# Designing a minibinder against UspA

The target is UspA, a universal stress protein from Micrococcaceae; the sequence shown may be just one domain of it. The binding site combines an exposed strand edge with neighboring helices and loops.

Target sequence: MPQLCKNKKRRATTAHPSAQGGSMVARPIILGVPDRVDAHVLATAAELAAKLRTTLLCVHVDATRYQLEELDDGSVRSAPLDPDSGEESLQDFPAELLQQIRAQLAGLDLHWQTQARAGGAGAQLAQLAVAHDAALIVLGVRQRSVANRIREVLNGSVALHLAHRQCYPVLLVPPPASPRAE

Starting binder, 73 residues: HRVEKARFKSLTLEYIPDINMIIVFNKDGNKLGWIIIYGDAVAFPFKDVSEEDKKVIEELIESIFEELRRRRQ

Predicted starting complex, target first:
């Protein structure tokens, strides 16, 4: 029987012995969420996480701030890019966004979490994918932005490969088809 | 699994319908990456892609999105 807890032994701290059974890899789905998340994008990511029997990790990256340090619980301290616009603090997950996600995922048989980060969205999502050994990164794309997002993802694949010989797939979810173009 | 071959401009494609995957090769036969289709969504990790091939891959993926959108009406 292959064993169990995935990366815990890397730090040689506490190994959590799995019961015996499957070497279930808890490879989360990482969903990058903007200030307002499209319901279709969230539903797609949630469906995948449920089908893979893993956690949906919803990540918001605040581009108006930069990270100072990451704490042991995965939270981060950040500071505003404009030093006159605020102070160092723990990065908060936007409250309205959390309410949106909570309302849509209510009642689903799904494990999900939120994480708040700061800085460049691409870099932060890539870092989290490496840290969690993610199965997939999910991002929404607007109809008019499809070409630009494809280009960003292709360029990001090079950067992620250079960071470490790793490729984490990025799933782009377009907006739902409109009943009519009006 | 069944494999269907096709071309898209300078690229050679191998489609595996059972898992909805397209493997993408350049004109020299080197694998550039893969594309997976999930409903209306598309995943596509690529690495070591020339600027010329990158433009063709962008066109390919855009055409896949357009076909998926068309099928949903």
């Amino acid at each position: 029987m292959p064993q169990l807890c995935k990366n815990k032994k890397r730090r040689a701290t506490t190994a959590h012995p799995s019961a015996q059974g499957g070497s279930m890899v808890a490879r989360p789905i990482i969903l990058g969420v903007p200030d307002r998340v499209d319901a279709h994008v969230l539903a797609t990511a949630a469906e995948l996480a449920a089908k893979l029997r893993t956690t949906l990790l919803c990540v918001h990256v605040d581009a108006t701030r930069y990270q100072l340090e990451e704490l042991d619980d995965g939270s981060v301290r950040s500071a505003p890019l404009d030093p006159d616009s605020g102070e160092e603090s723990l990065q908060d997950f936007p409250a309205e966004l959390l309410q949106q996600i909570r309302a849509q995922l209510a009642g689903l048989d799904l494990h999900w979490q939120t994480q708040a980060r700061a800085g460049g969205a691409g870099a932060q999502l890539a870092q989290l994918a490496v840290a969690h050994d993610a199965a997939l990164i999910v991002l929404g794309v607007r109809q008019r932005s499809v070409a630009n997002r494809i280009r960003e993802v292709l360029n990001g694949s090079v950067a992620l490969h250079l960071a470490h010989r790793q490729c984490y797939p990025v799933l782009l979810v377009p907006p739902p088809a409109s009943p009519r173009a009006e | 699994h069944r494999v269907e071959k096709a071309r898209f401009k300078s690229l050679t494609l191998e489609y595996i319908p059972d898992i909805n995957m397209i493997i993408v090769f350049n004109k020299d036969g080197n694998k550039l990456g893969w594309i997976i289709i999930y409903g209306d969504a598309v995943a596509f990790p690529f690495k070591d892609v020339s600027e010329e091939d990158k433009k063709v891959i962008e066109e390919l993926i855009e055409s896949i999105f357009e076909e998926l959108r068309r099928r949903r009406q």

The binder lays a strand alongside the target's, pairing the backbone of its Val42 with that of target Leu172. Its helix covers a greasy patch formed by the target's Val146, Ile150 and Leu154.

Nothing here was measured in a lab: every structure is predicted, and every outcome is judged from a computed assessment of the interface. Each candidate is made from, and compared with, the best design so far, called the incumbent. Mutations always refer to the binder.

## The strands and the helix

The first candidate combines Tyr38Phe and Ile61Met. Tyr38 rests against the target's Thr44 and Leu48 and hydrogen-bonds to its Glu47 and Lys51, while Ile61 touches target Ile150. Predicted affinity decreases sharply. Phe38 keeps the nonpolar contacts but has no hydroxyl for the hydrogen bonds. Met61 still reaches Ile150, though binder Phe44 loses it while gaining a backbone bond to target Val170. The missing hydroxyl is a plausible cause, but either mutation could be responsible.

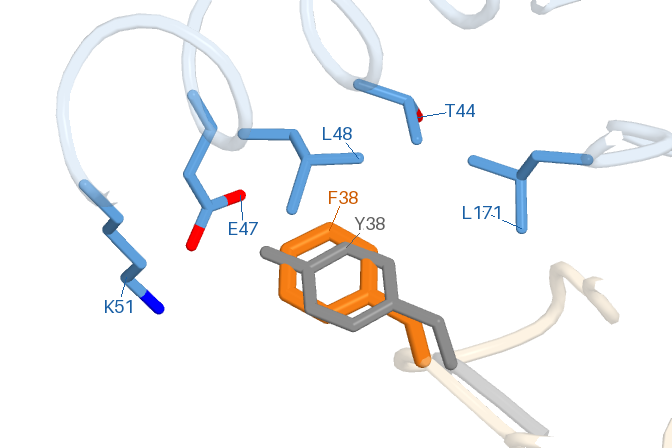
Tyr38Phe beside target Thr44, Glu47, Leu48 and Lys51, with the old side chain gray, the new one orange and target residues blue. In every panel, a dashed line is a polar contact in that particular model; only those that persist from model to model count as bonds in the text.

Next come Ala43Glu and Phe65Leu. Ala43 sits against target Leu171, and Phe65 spans the target's Val146, Ile150, Leu172 and Pro174. The modelled hold becomes far looser, and no reliable bound arrangement emerges. A charge beside a leucine and a smaller side chain in a broad hydrophobic patch could each be costly.

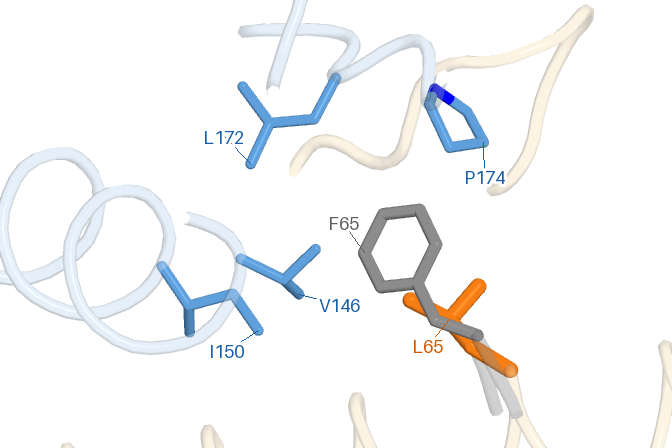
Phe65Leu laid onto the earlier design's pose, with target Val146, Ile150, Leu172 and Pro174.

Ile61Thr and Glu66Asn both alter the helix, where Ile61 meets target Ile150 and Glu66 has no lasting partner. In short, binding is predicted to be much worse. Thr61 still touches Ile150 and Asn66 remains free; binder Phe44 and Arg69 even gain hydrogen bonds to target Val170 and Gln143, respectively. The contacts do not explain the drop, although both new residues are generally poorer helix formers.

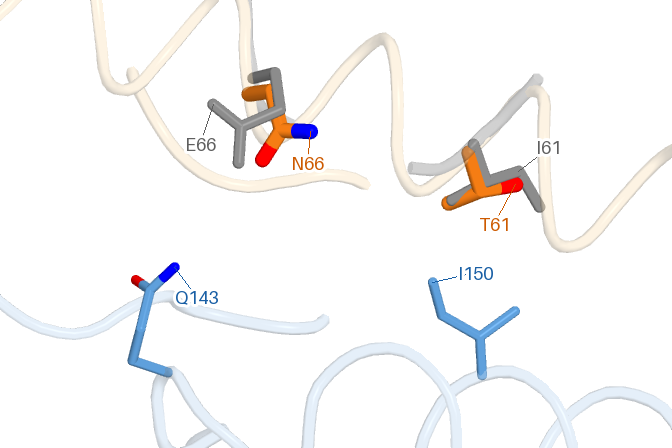
Ile61Thr and Glu66Asn, with target Gln143 and Ile150.

## The helix beside the target's Arg151

Glu58His replaces a residue that forms a salt bridge with target Arg151 and also lies against Ile150 and Leu154. The change is probably neutral for predicted binding, and the incumbent stays. His58 gives up the salt bridge and Leu154, but touches Ala147, Ile150 and Arg151 and hydrogen-bonds to the Ala147 backbone. The charge pair seems replaceable, perhaps because these contacts compensate.

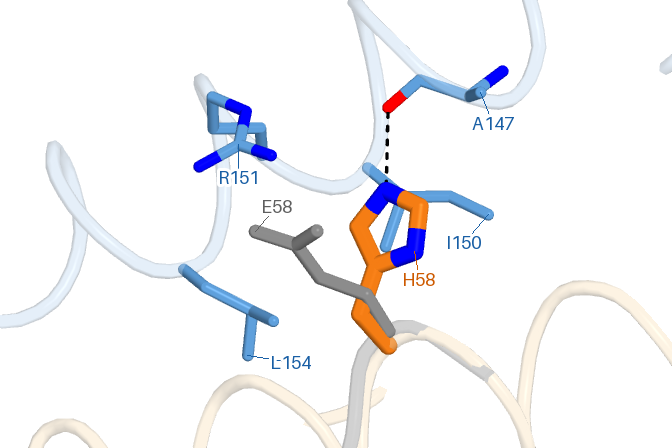
Glu58His among target Ala147, Ile150, Arg151 and Leu154.

Glu58Trp removes the same salt bridge and substitutes a larger ring system. This mutant is classed as strongly affinity-reducing in the prediction, and it cannot be placed on the target with confidence. Since histidine is tolerated, lost charge alone is an unlikely explanation; tryptophan may simply be too bulky.

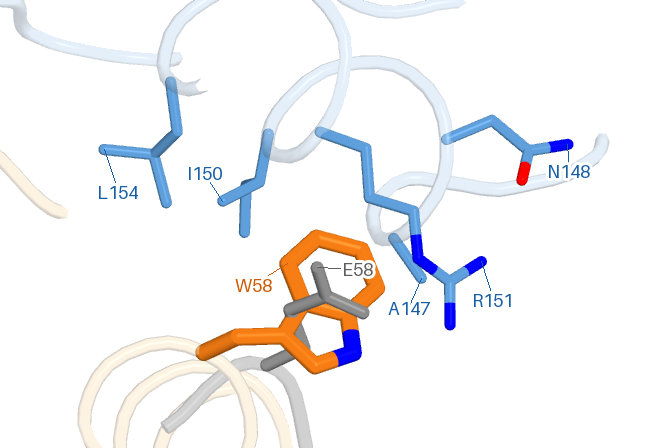
Glu58Trp near target Ala147, Asn148, Ile150, Arg151 and Leu154.

## Around the strand pairing

Tyr38Asn comes with Ile64Val. Tyr38 supplies the ring and hydroxyl that meet the target's Thr44, Glu47, Leu48 and Lys51, whereas Ile64 has no steady target contact. Computed affinity falls steeply. Asn38 only grazes target Leu48 and Leu171, and binder Phe44 again trades Ile150 for a backbone bond to Val170. Asparagine is polar but probably too short to stand in for tyrosine, though Val64 may also contribute.

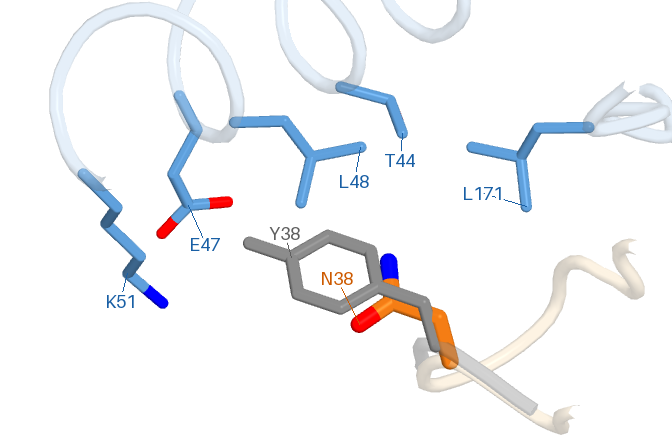
Tyr38Asn with target Thr44, Glu47, Leu48, Lys51 and Leu171.

Ala41Ile enlarges a methyl group tucked against target Leu171 and Val173. The predicted grip is much looser, with no dependable pose. Paired strands hold their backbones close together, so a branched side chain here may find no room and pry them apart.

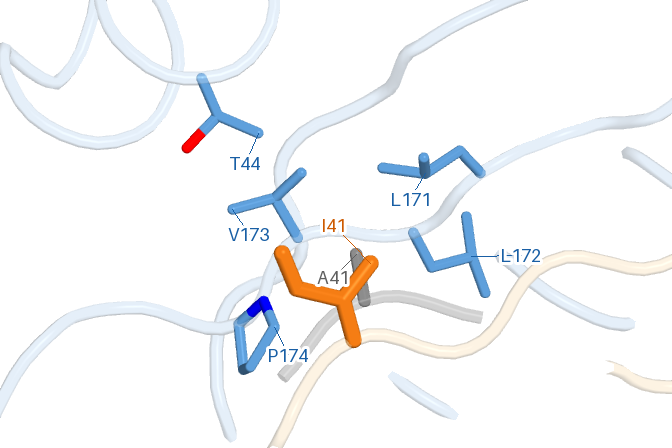
Ala41Ile beside target Thr44, Leu171, Leu172, Val173 and Pro174.

Another candidate joins Ala41Trp to Tyr38Phe, altering both the methyl beside target Leu171 and Val173 and the tyrosine bonded to Glu47 and Lys51. Much worse binding is expected, and again the complex is too uncertain to read. Crowding at position 41 would fit the isoleucine result, but the lost hydroxyl confounds the comparison.

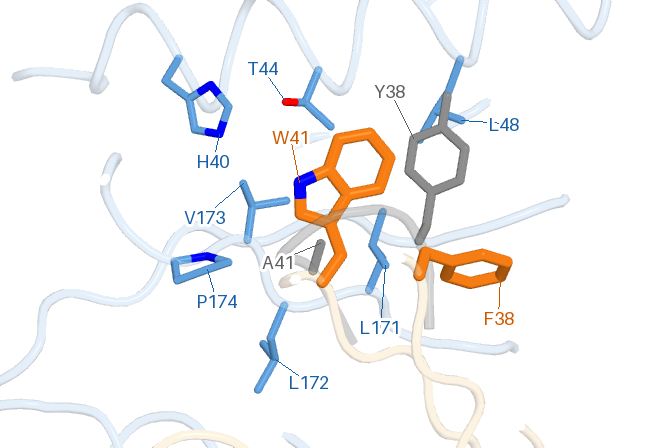
Ala41Trp and Tyr38Phe near target His40, Thr44, Leu48, Leu171 and Val173.

## The helix beside the target's Ala147

Glu62Leu changes a helix residue whose only partner is target Ala147. The prediction marks this as a better binder, and it becomes the incumbent. Leu62 keeps Ala147 and also reaches Val146 and Ile150. The likely reason is that leucine, a good helix former, covers nonpolar surface that offered the carboxylate no charged partner.

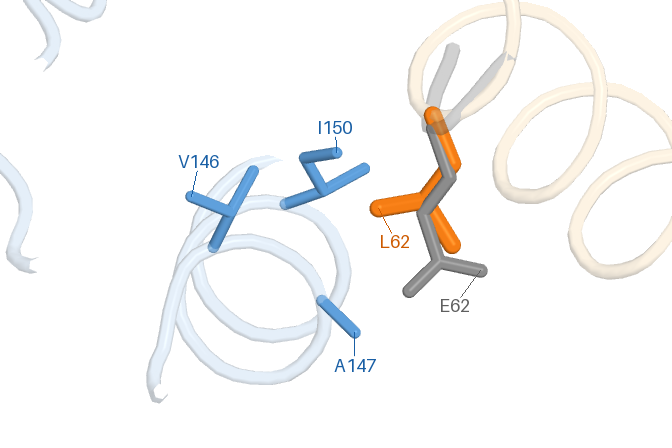
Glu62Leu with target Val146, Ala147 and Ile150.

## Along the edge strand and its surroundings

Ala43Val is paired with Asp48Asn. Ala43 contacts target Leu171, and Asp48, in a loop, just brushes target His161. The candidate is computed to be strongly affinity-reducing. Both new residues keep the same partners, so the contacts offer no explanation. Position 43 may prefer a small side chain, as the glutamate candidate also suggests, but neither tests it alone.

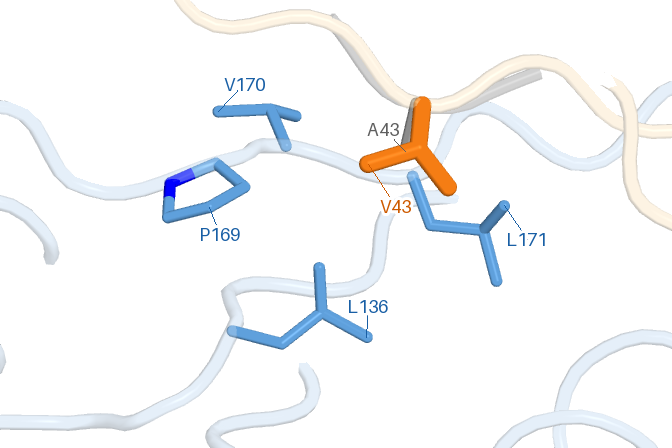
Ala43Val beside target Leu136, Pro169, Val170 and Leu171.

Phe46Leu and Arg72Leu come next. Phe46 leans on target Leu154, and Arg72, near the end of the helix, hydrogen-bonds to the backbone of target Pro175. Predicted affinity increases, and both mutations enter the incumbent. Leu46 only skims target Leu154 and Ser157, Leu72 has no steady partner, and binder Lys54 settles against Leu154. These mostly thinner contacts do not explain the gain, and neither mutation can claim it alone.

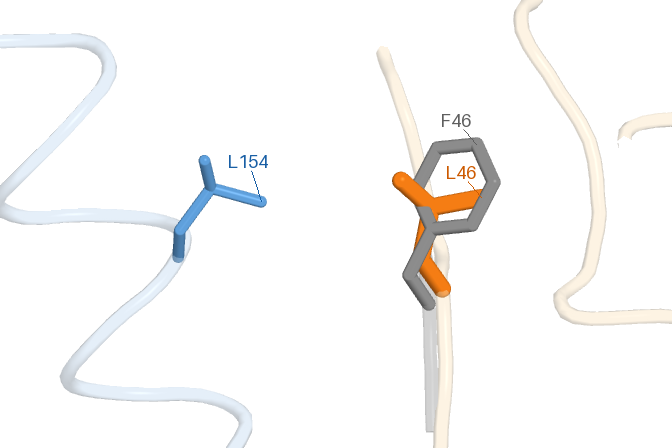
Phe46Leu beside target Leu154.

Phe44Leu and Ile57Ala shrink two hydrophobic residues. Phe44 nestles among the target's Ile150, Val153, Leu154 and Leu172, and Ile57 also meets Leu154. The modelled hold loosens greatly, leaving no trustworthy placement. Together, the mutations probably hollow out the cluster where the binder's strand and helix meet the target.

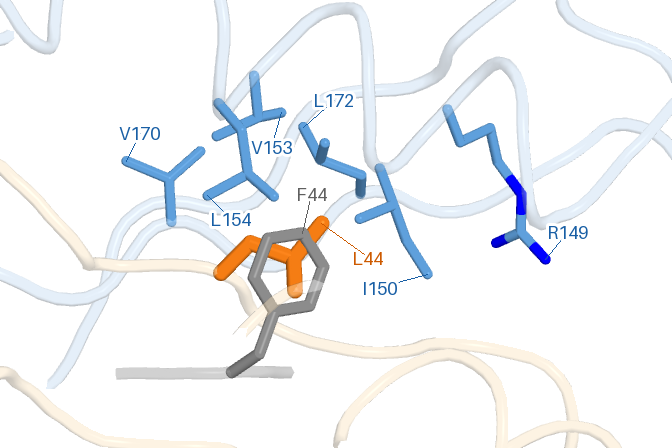
Phe44Leu among target Ile150, Val153, Leu154, Val170 and Leu172.

Pro45Val accompanies Leu46Phe, which restores the original ring. In the incumbent, Pro45 makes only glancing contact with target Pro169, as Leu46 does with Leu154 and Ser157. Better binding is predicted, and this becomes the incumbent. Val45 lies against target Cys167 and Pro169, and Phe46 regains Leu154 as Lys54 moves off it. Binder Trp34 reaches Pro169, Lys47 reaches Cys167, and Phe44 forms a backbone bond to Val170. Valine suits strands better than proline and may let the pairing extend, though its share of the gain is not isolated.

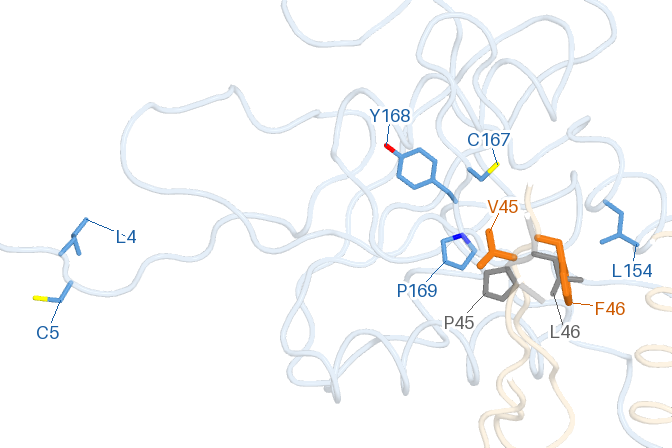
Pro45Val and Leu46Phe near target Leu154, Cys167, Tyr168 and Pro169.

## The helix beside the target's Val146

Phe65Ile replaces the ring that bridges the target's Val146, Ile150, Leu172 and Pro174. The prediction points to a worse binder. Ile65 retains only Val146, and new contacts from binder Lys47 to His161 and Arg69 to Pro174 do not make up for it. Greasiness alone seems insufficient without the ring's reach.

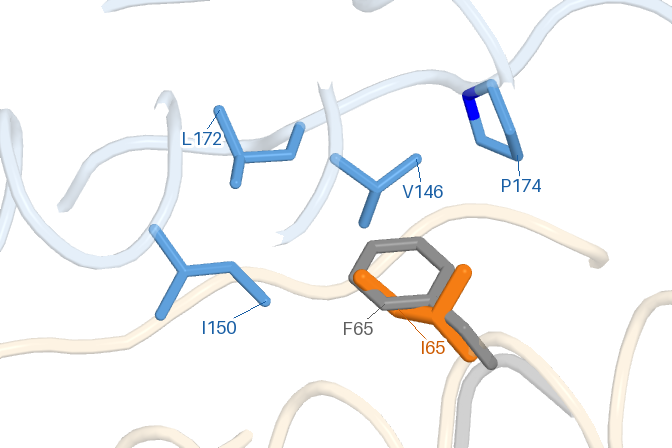
Phe65Ile with target Val146, Ile150, Leu172 and Pro174.

Phe65Ala trims that same ring to a methyl, while Lys54Thr replaces a residue hydrogen-bonded to target Asn155. The pair is predicted to reduce affinity severely. Ala65 scarcely reaches Val146, and Thr54 touches Leu154 instead of Asn155. Binder Val45 loses Pro169, while Phe46 and Lys47 pick up target Ser157 and His161, respectively. An emptied patch at position 65 would fit the leucine and isoleucine results, although Thr54 may add to the loss.

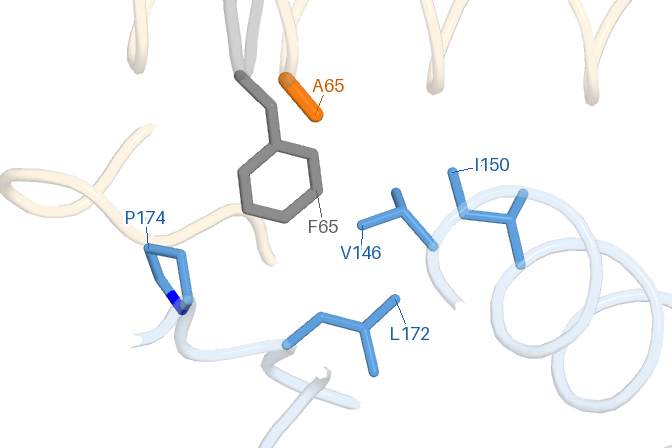
Phe65Ala with target Val146, Ile150, Leu172 and Pro174.

## What UspA wants from a binder

The best design carries Pro45Val, Glu62Leu and Arg72Leu. It is predicted to bind far better than the starting design, and its interface is modelled with confidence.

Final sequence: HRVEKARFKSLTLEYIPDINMIIVFNKDGNKLGWIIIYGDAVAFVFKDVSEEDKKVIEELILSIFEELRRRLQ

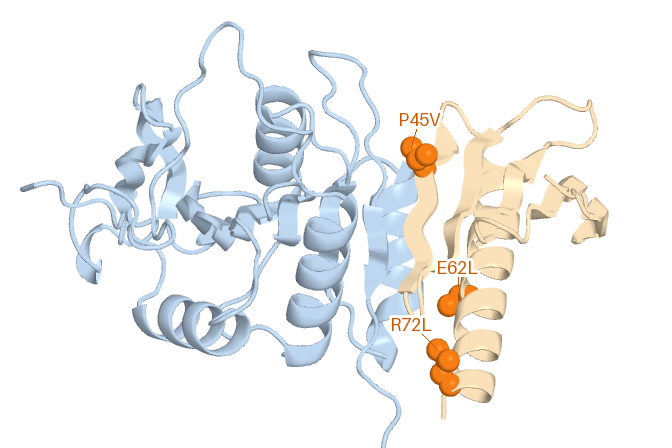
The final complex, with the target pale blue, the binder pale orange and side chains that differ from the start as orange spheres.

The predictions favor a strand whose Val42 and Phe44 pair with the backbone of target Leu172 and Val170. Binder position 41 is best kept small, as is probably 43, and valine fits at 45. Over the target's Val146, Ile150 and Leu154, they favor a continuous hydrophobic face built from Phe44, Phe46, Ile57, Ile61, Leu62 and Phe65. Single mutations support leucine at 62 and phenylalanine at 65; evidence for the rest comes from paired changes.

At the polar rim, the predictions favor keeping Tyr38, which offers a ring to target Leu48 and a hydroxyl to Glu47, and they accept glutamate or histidine at binder position 58. They argue against bulk at 41 or 58, against a smaller side chain at 65 and, less certainly, against charge at 43 or thinning the cluster around binder Phe44.